The target is ribonuclease H from Campylobacterota: MKNLTIYCDGACSGNPGRAGSGLALFYDEAKEPILIYGKYLESGTNNIAELNALLRALQIAYKNLDEYQNITIKTDSKYSLDSITKWAYNWERNGWKKKGGEIKNLELIKKSFNLYRHLKDRVSIEYVKGHAGVDGNELADEMARFAIRDRVVGWSRYNN

The starting design was a 65-residue minibinder: FKQFEKMNEEELWDALYELLILERIAKLDKGKKFEFKGETFIYKELKELKKDALNFLDSFDVFRR

Predicted complex (target, then binder):
């Protein structure tokens, strides 16, 4: 039985401001986590960066379903977690609209939700408290900040 | 599927999202034909396209250990 744990995090300097996303992948058999960063935006939001990170985590989980029996995604974004695991069900049922306005970040939410509902029997998404000494979350946060520092638009692996 | 050969990673993921939706709908009527990228497919063929797209995505998997 193999486990994969994926930490994902977004960062933004201001709101709106420069934004970036980061992940730390903990494969059971690996000695070191794999660190990923990117999706730099000159003018984004924290929520966009968090959703970008979560979508990438879901993509990685989907590519690993055959090899890993238990896949856990951890995020410190209640917004991303609730959007995908709770609110999107009602939004889809109602034709992807809500009373009184537009659903913010709709395209990212639709992509993430479509992938998540395909994965939900195999993948769990869990909340972790940000900035609380959780090593994987701190690594993902560092990667998000590095994406901003280095203005990394595409997804890249970080090597020390 | 030859069209996948020319797609970058983002395009392949977008295609995959479409295939996931079509497969879910097609499962309800497995003989019904659905259009994808200018061609028509039934449920069984959509499942194979999904696997094919995932295989092409492996070429971009620089993030595996």
């Amino acid at each position: 039985m193999k486990n994969l744990t994926i930490y994902c995090d977004g960062a933004c300097s201001g709101n709106p401001g420069r934004a970036g996303s980061g992940l730390a992948l903990f494969y059971d058999e690996a000695k070191e986590p794999i660190l990923i960063y990117g999706k730099y935006l000159e003018s984004g939001t924290n929520n966009i960066a968090e959703l970008n990170a979560l979508l990438r985590a879901l993509q990685i989980a989907y590519k690993n379903l055959d090899e890993y029996q238990n896949i856990t995604i951890k995020t410190d974004s209640k917004y991303s977690l609730d959007s995908i695991t709770k609110w999107a069900y009602n939004w889809e049922r109602n034709g992807w609209k809500k009373k009184g306005g537009e659903i913010k970040n709709l395209e990212l939410i639709k992509k993430s939700f479509n992938l998540y509902r395909h994965l939900k029997d195999r993948v769990s998404i869990e909340y972790v408290k940000g900035h609380a000494g959780v090593d994987g979350n701190e690594l993902a946060d560092e990667m998000a900040r590095f994406a901003i520092r280095d203005r990394v638009v595409g997804w890249s692996r970080y090597n020390n | 599927f030859k069209q996948f050969e020319k797609m970058n990673e983002e395009e392949l993921w977008d295609a995959l999202y479409e295939l996931l939706i079509l497969e879910r709908i097609a499962k309800l009527d497995k003989g019904k034909k659905f259009e994808f990228k200018g061609e028509t497919f039934i449920y069984k063929e959509l499942k194979e396209l999904k696997k094919d797209a995932l295989n092409f995505l492996d070429s971009f998997d620089v993030f595996r250990r």

The site lay mostly on the target's helices. One stretch presented Arg56, Gln59, Ile60, Tyr62 and Lys63, and another presented Lys111, Asn114, Leu115, Arg117 and His118, so positive charges were mixed in with nonpolar surfaces. Nearby target strands added Tyr27, Ile34 and Ile36. The binder laid its second helix across both helical stretches, set its third helix beside the target's Tyr62 and Lys63, and reached the strands with its C-terminal tail.

Every structure and every effect on binding described here was computed, and none was measured. Each variant was made by mutating the best design so far and was compared with it.

The first variant combined phenylalanine 36 to valine, phenylalanine 63 to tryptophan and arginine 64 to lysine, and predicted binding was about the same. In the binder's tail, Phe63 had rested against the target's Ile36 and Arg56, whereas the tryptophan lay along Arg56, Gln59, Ile60 and Lys63. Binder position 36, in a strand, had no lasting contact with the target, and position 64 only grazed it. Some contacts from the binder's helices disappeared, and the mutations were not kept.

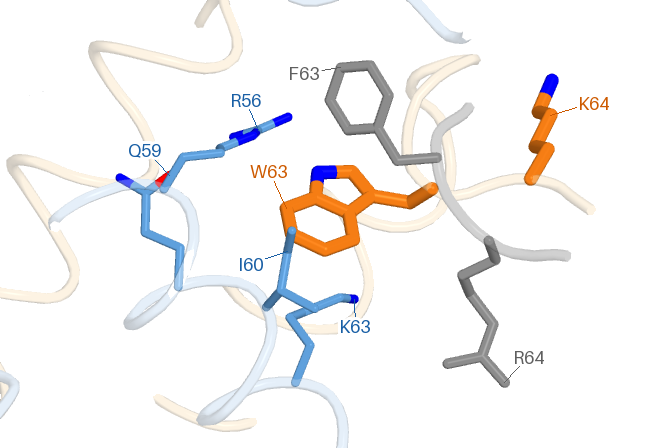
Phenylalanine 63 to tryptophan and arginine 64 to lysine near target Arg56, Gln59, Ile60 and Lys63, with the old binder laid onto the new pose; old side chains are gray, new ones orange and target residues blue. Only one of the repeated predictions is pictured each time, with dashes for its possible hydrogen bonds; only those that persist from model to model count as bonds in the text.

Tryptophan 13 to proline was strongly disfavored by the calculation. From the binder's second helix, Trp13 had spread its rings over the target's Gln59, Tyr62 and Lys63. With proline there, the binder could not be placed reliably. Proline offers little surface and lacks the backbone NH that a helix uses for hydrogen bonding, so it probably damaged both the contact and the helix.

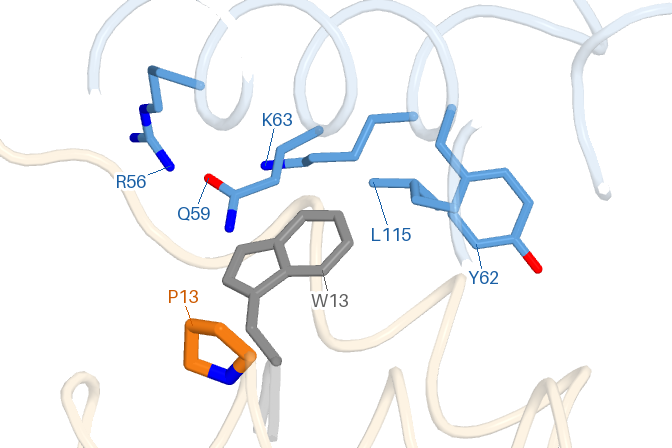
Tryptophan 13 to proline, laid onto the earlier design's pose, with target Arg56, Gln59, Tyr62, Lys63 and Leu115.

Leucine 54 to methionine was predicted to be harmless, but brought no gain. The leucine, in the binder's third helix, leaned on the target's Tyr62, and the longer methionine reached Lys63 as well. Either nonpolar side chain seemed to serve, and leucine stayed.

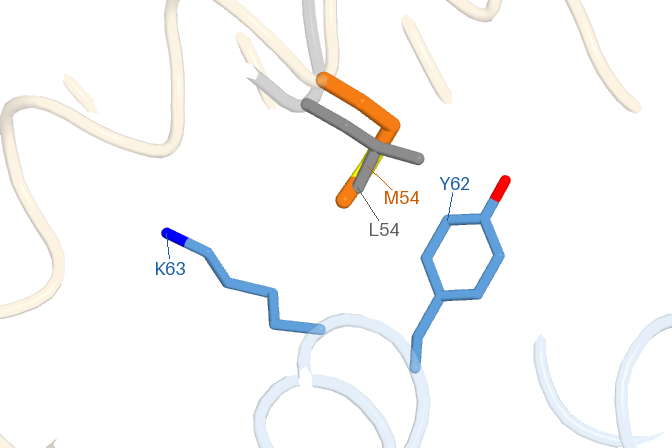
Leucine 54 to methionine beside target Tyr62 and Lys63.

Phenylalanine 63 to tryptophan, on its own, was favored by the calculation and became the best design so far. The larger ring system kept the contact with target Ile36, left Arg56, and extended over Ile60, Lys63 and Asn64. It plausibly filled more of the space between the target's strand and helix. The binder's Val62 also settled against target Ser156. The same mutation had brought no net gain in the first variant, which suggests that its companions there had offset it.

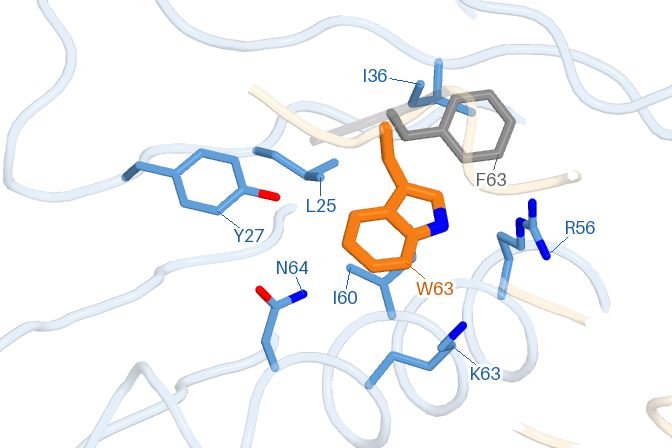
Phenylalanine 63 to tryptophan among target Leu25, Tyr27, Ile36, Arg56, Ile60, Lys63 and Asn64.

With phenylalanine 60 to glutamate, predicted binding was weaker. Phe60, at the end of the binder's third helix, had only brushed the target's Arg56, and glutamate formed no lasting pair with that arginine despite its opposite charge. The salt bridge from binder Asp58 to target Lys63 was lost, as was the contact of binder Val62 with target Ser156. The ring may have helped to position the end of the helix and the tail.

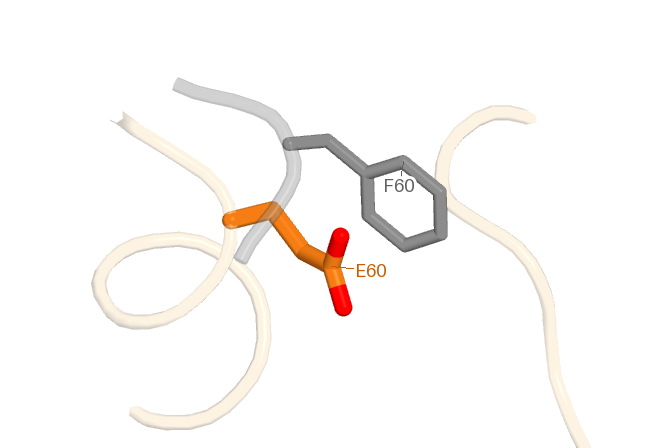
Phenylalanine 60 to glutamate, with no target residue close enough to draw.

Glutamate 9 to threonine together with glutamate 23 to glutamine was predicted to be harmful. In the binder's second helix, Glu9 had formed a salt bridge with target Arg56, and Glu23 had lightly touched target His118. Neither neutral replacement held on to the target. The lost salt bridge is the likelier cause, although the mutations were not tested separately.

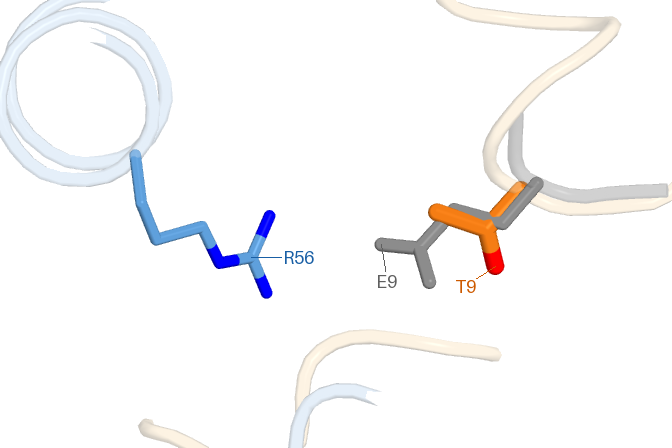
Glutamate 9 to threonine near target Arg56.

Tryptophan 13 to tyrosine made predicted binding much weaker. The tyrosine still met the target's Gln59, but touched Arg56 in place of Tyr62 and Lys63. One helical turn away, the binder's Tyr17 lost its hydrogen bond to target Gln59 and rearranged against Asn114. Being aromatic was apparently not enough here, and the size and shape of tryptophan may have determined how the helix sat.

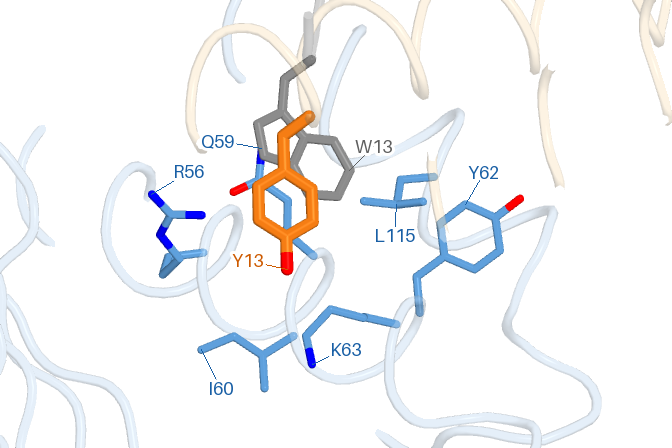
Tryptophan 13 to tyrosine with target Arg56, Gln59, Ile60, Tyr62, Lys63 and Leu115.

Pairing valine 62 to isoleucine with tryptophan 63 to tyrosine left predicted binding essentially unchanged. Isoleucine touched the target's Ile36 and Trp155 in addition to Ser156. Tyrosine covered target Ile36 and Ile60 but no longer Lys63 or Asn64, and the binder's Asp61 lost its salt bridge to that lysine. Gains and losses may have cancelled, and neither mutation was kept.

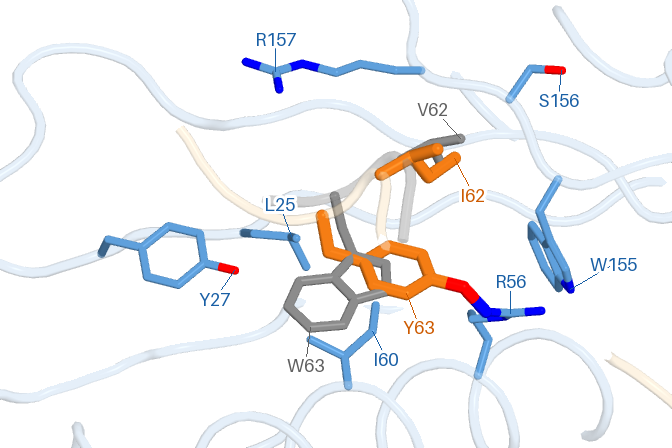
Tryptophan 63 to tyrosine and valine 62 to isoleucine with target Leu25, Tyr27, Arg56, Ile60, Trp155, Ser156 and Arg157.

A variant carrying phenylalanine 1 to methionine, isoleucine 42 to threonine and serine 59 to arginine was favored by the calculation, and all three mutations were carried forward. Binder positions 1 and 42 lay in loops and position 59 in the third helix, and none had a persistent contact with the target before or after. Elsewhere, binder Trp63 reached target Leu25 and binder Arg24 lay against target Arg117, while some packing on target Lys63 was lost. These shifts do not clearly explain the gain.

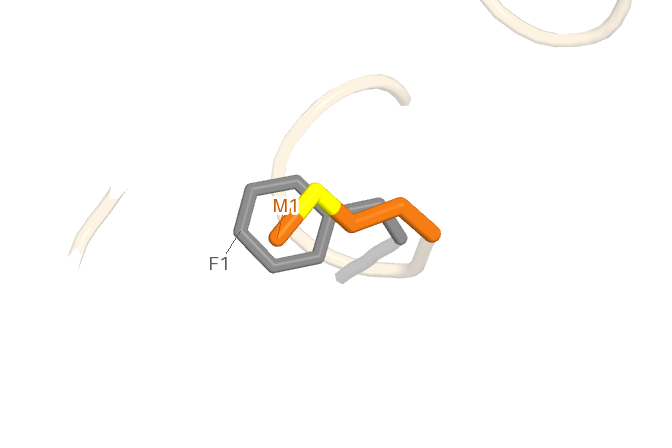
Phenylalanine 1 to methionine, with no target residue near enough to be shown.

Arginine 24 to aspartate, made along with threonine 42 to isoleucine, was predicted to be helpful and gave the new best design so far. Arg24, in the binder's second helix, had hydrogen-bonded to target Asn114 but held its positive charge next to target Arg117. Aspartate replaced that pairing of like charges with a salt bridge and also hydrogen-bonded to target His118. Binder position 42 returned to its original residue and stayed out of the interface. The charge reversal is therefore the more plausible source of the gain, though it was not tested alone.

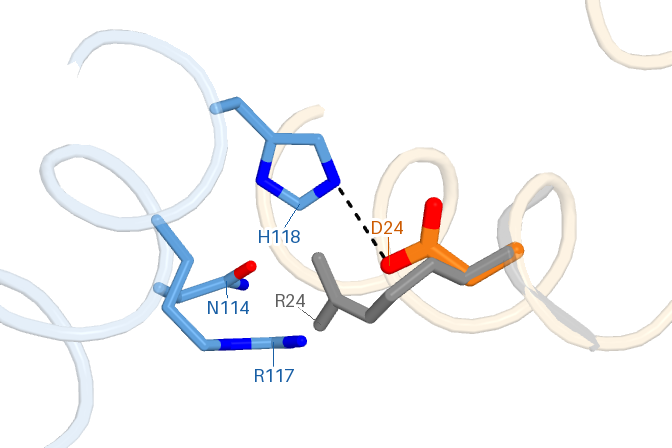
Arginine 24 to aspartate facing target Asn114, Arg117 and His118.

Lysine 50 to proline was predicted to be very harmful. The binder's Lys50 had only skimmed the target's Tyr62, yet the variant gave no trustworthy model of the complex. Because the position lay within the third helix, proline probably disrupted the structure that supported other contacts.

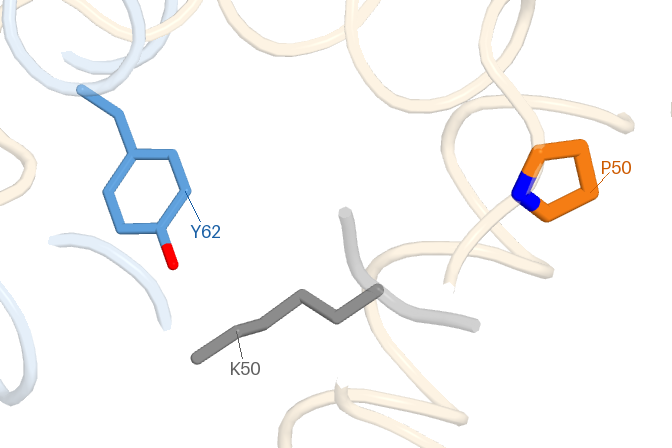
Lysine 50 to proline, laid onto the earlier design's pose, near target Tyr62.

Aspartate 58 to leucine plus phenylalanine 60 to leucine weakened predicted binding. In the binder's third helix, Leu58 could lie against the target's Lys63 but could not replace the aspartate's salt bridge to it. Binder Leu60 lost the phenylalanine's faint contact with target Arg56. Either mutation could have been responsible, since replacing the binder's Phe60 had been costly before.

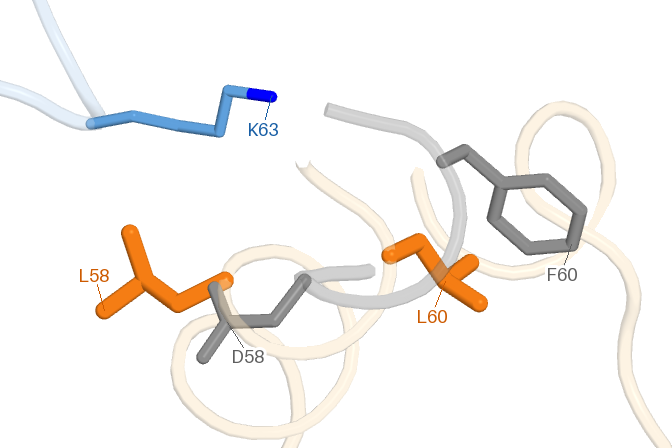
Aspartate 58 to leucine and phenylalanine 60 to leucine with target Lys63.

Glutamine 3 to glycine, leucine 16 to valine and threonine 40 to tyrosine were together neutral in the calculation and were not adopted. Binder positions 3 and 40, in the first helix and a strand, were outside the interface. In the second helix, the shorter valine no longer reached target Tyr62. The binder's Trp13 and Lys50 picked up contacts with that tyrosine, which may have compensated.

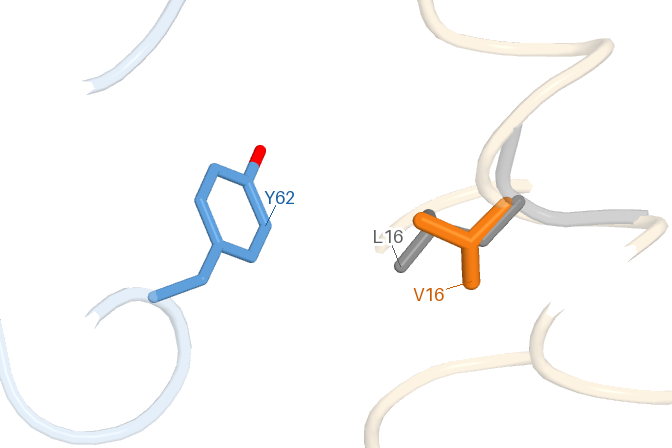
Leucine 16 to valine near target Tyr62.

Leucine 20 to serine was disfavored by the calculation. The leucine, in the binder's second helix, had nestled against target Asn114 and His118, and serine hydrogen-bonded to both instead. Meanwhile the binder's Tyr17 lost its hydrogen bonds to target Gln59 and Asn114. New hydrogen bonds must compete with water, and these apparently did not repay the loss of nonpolar bulk.

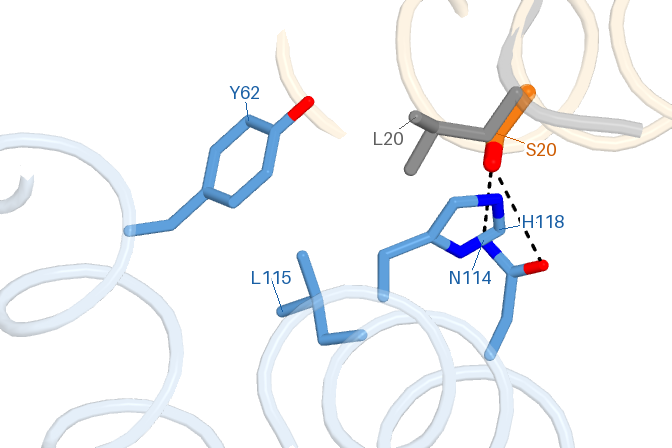
Leucine 20 to serine with target Tyr62, Asn114, Leu115 and His118.

Valine 62 to leucine made little difference to predicted binding. Where the valine in the tail had touched target Ser156, leucine also reached Ile36 and Trp155 and made a backbone hydrogen bond with Arg157. However, the binder's Trp63 lost its own contact with target Ile36, so the two neighbors may have been competing for one surface. Valine was retained.

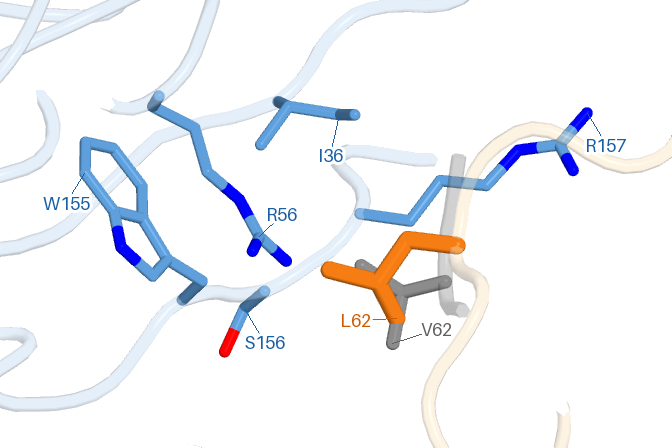
Valine 62 to leucine with target Ile36, Arg56, Trp155, Ser156 and Arg157.

When aspartate 61 to tyrosine was combined with tryptophan 63 to phenylalanine, predicted binding was weaker. The tyrosine stayed against target Lys63 and hydrogen-bonded to Asn64, but gave up the salt bridge to the lysine. Phenylalanine kept target Ile36 and Ile60 and touched Arg56, while losing Lys63 and Asn64. The result agreed with the earlier preference for tryptophan over phenylalanine, though the missing charge may also have contributed.

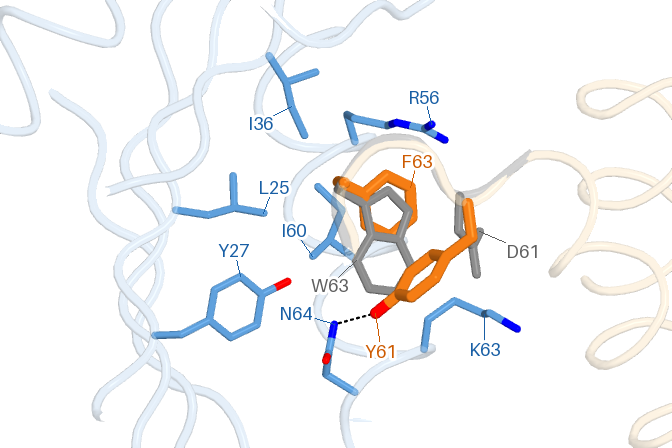
Tryptophan 63 to phenylalanine and aspartate 61 to tyrosine with target Leu25, Tyr27, Ile36, Arg56, Ile60, Lys63 and Asn64.

Leucine 57 to glutamate with tryptophan 63 to isoleucine was predicted to be harmful. In the binder's third helix, glutamate turned a marginal contact with target Lys63 into a salt bridge. Isoleucine sat against target Leu25, Tyr27, Ile36 and Ile60, but did not extend to Lys63 and Asn64 as tryptophan had. The added charge pair may have been too little to offset the lost rings, or removing the leucine may have had its own cost.

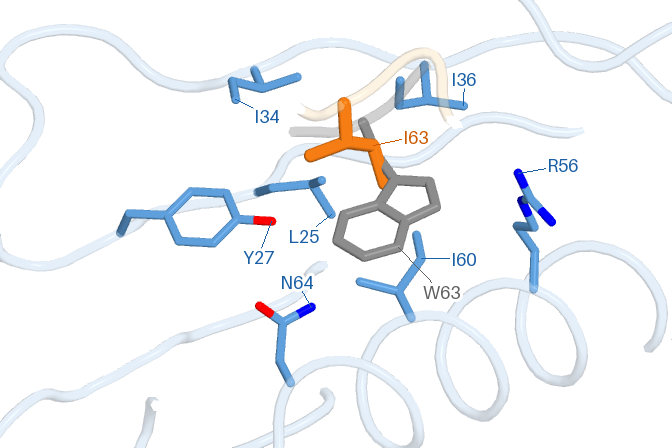
Tryptophan 63 to isoleucine among target Leu25, Tyr27, Ile34, Ile36, Arg56, Ile60 and Asn64.

Valine 62 to leucine together with arginine 64 to lysine was neither favored nor disfavored by the calculation, and was not kept. Leucine again spread onto target Ile36 and Trp155. Lysine preserved the backbone hydrogen bond with target Arg157, as might be expected of a main-chain contact. Unlike the arginine, it did not bring its charge close to target Lys63, but this gave no evident benefit.

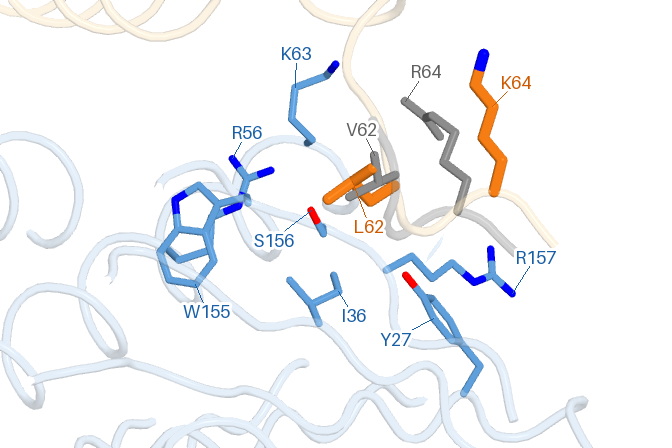
Valine 62 to leucine and arginine 64 to lysine with target Tyr27, Ile36, Arg56, Lys63, Trp155, Ser156 and Arg157.

Glutamate 9 to lysine combined with phenylalanine 60 to aspartate left predicted binding far weaker. The lysine removed the salt bridge to target Arg56 and put a like charge in its place. The aspartate, like glutamate at that position earlier, found no stable partner on the target, and binder Trp63 slipped off target Ile36. Both positions had figured in disfavored variants before, so both may have contributed.

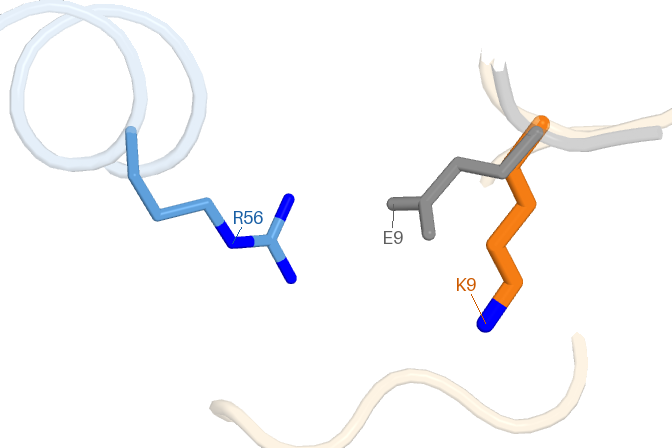
Glutamate 9 to lysine near target Arg56.

The best design overall was the variant that introduced aspartate at position 24: MKQFEKMNEEELWDALYELLILEDIAKLDKGKKFEFKGETFIYKELKELKKDALNFLDRFDVWRR

It differed from the start by phenylalanine 1 to methionine, arginine 24 to aspartate, serine 59 to arginine and phenylalanine 63 to tryptophan. Its predicted binding was much stronger than that of the starting design, and its interface was modelled with confidence.

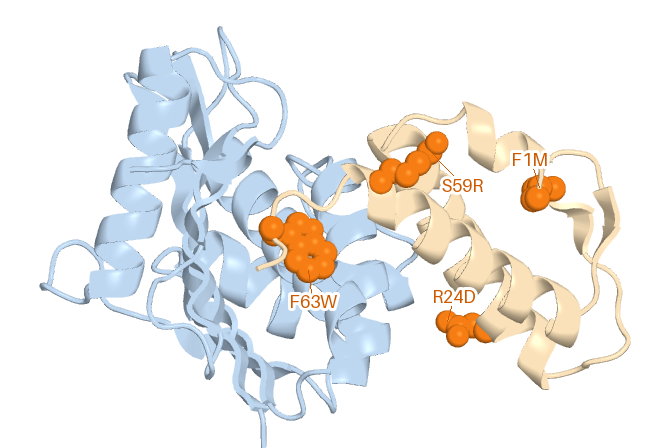
The whole final complex, with the target in pale blue, the binder in pale orange and the side chains that differ from the start as orange spheres.

Against this target, the predictions favor large side chains that cover the helical surface. On the binder's second helix, that means tryptophan at position 13, where even tyrosine fell far short, and a nonpolar residue such as leucine at 20. Binder Tyr17 sat between them, though it was never varied. In the tail, the predictions favor tryptophan at 63, spanning target Ile36, Ile60, Lys63 and Asn64; tyrosine matched it in a variant that also had isoleucine at 62. Binder positions 16, 54 and 62 accepted the other nonpolar residues tried.

Around these anchors, the predictions favor acidic residues facing the target's positive charges: binder Glu9 opposite target Arg56, Asp24 opposite target Arg117, and Asp58 and Asp61 beside target Lys63. The evidence for each came from combined mutations, and the pair between binder Asp14 and target Lys111 went untested. The changes to avoid are prolines in the interface helices, loss or reversal of those negative charges, small polar residues in place of nonpolar packing, and replacement of the binder's Phe60, which seemed to matter more than its slight contact suggested.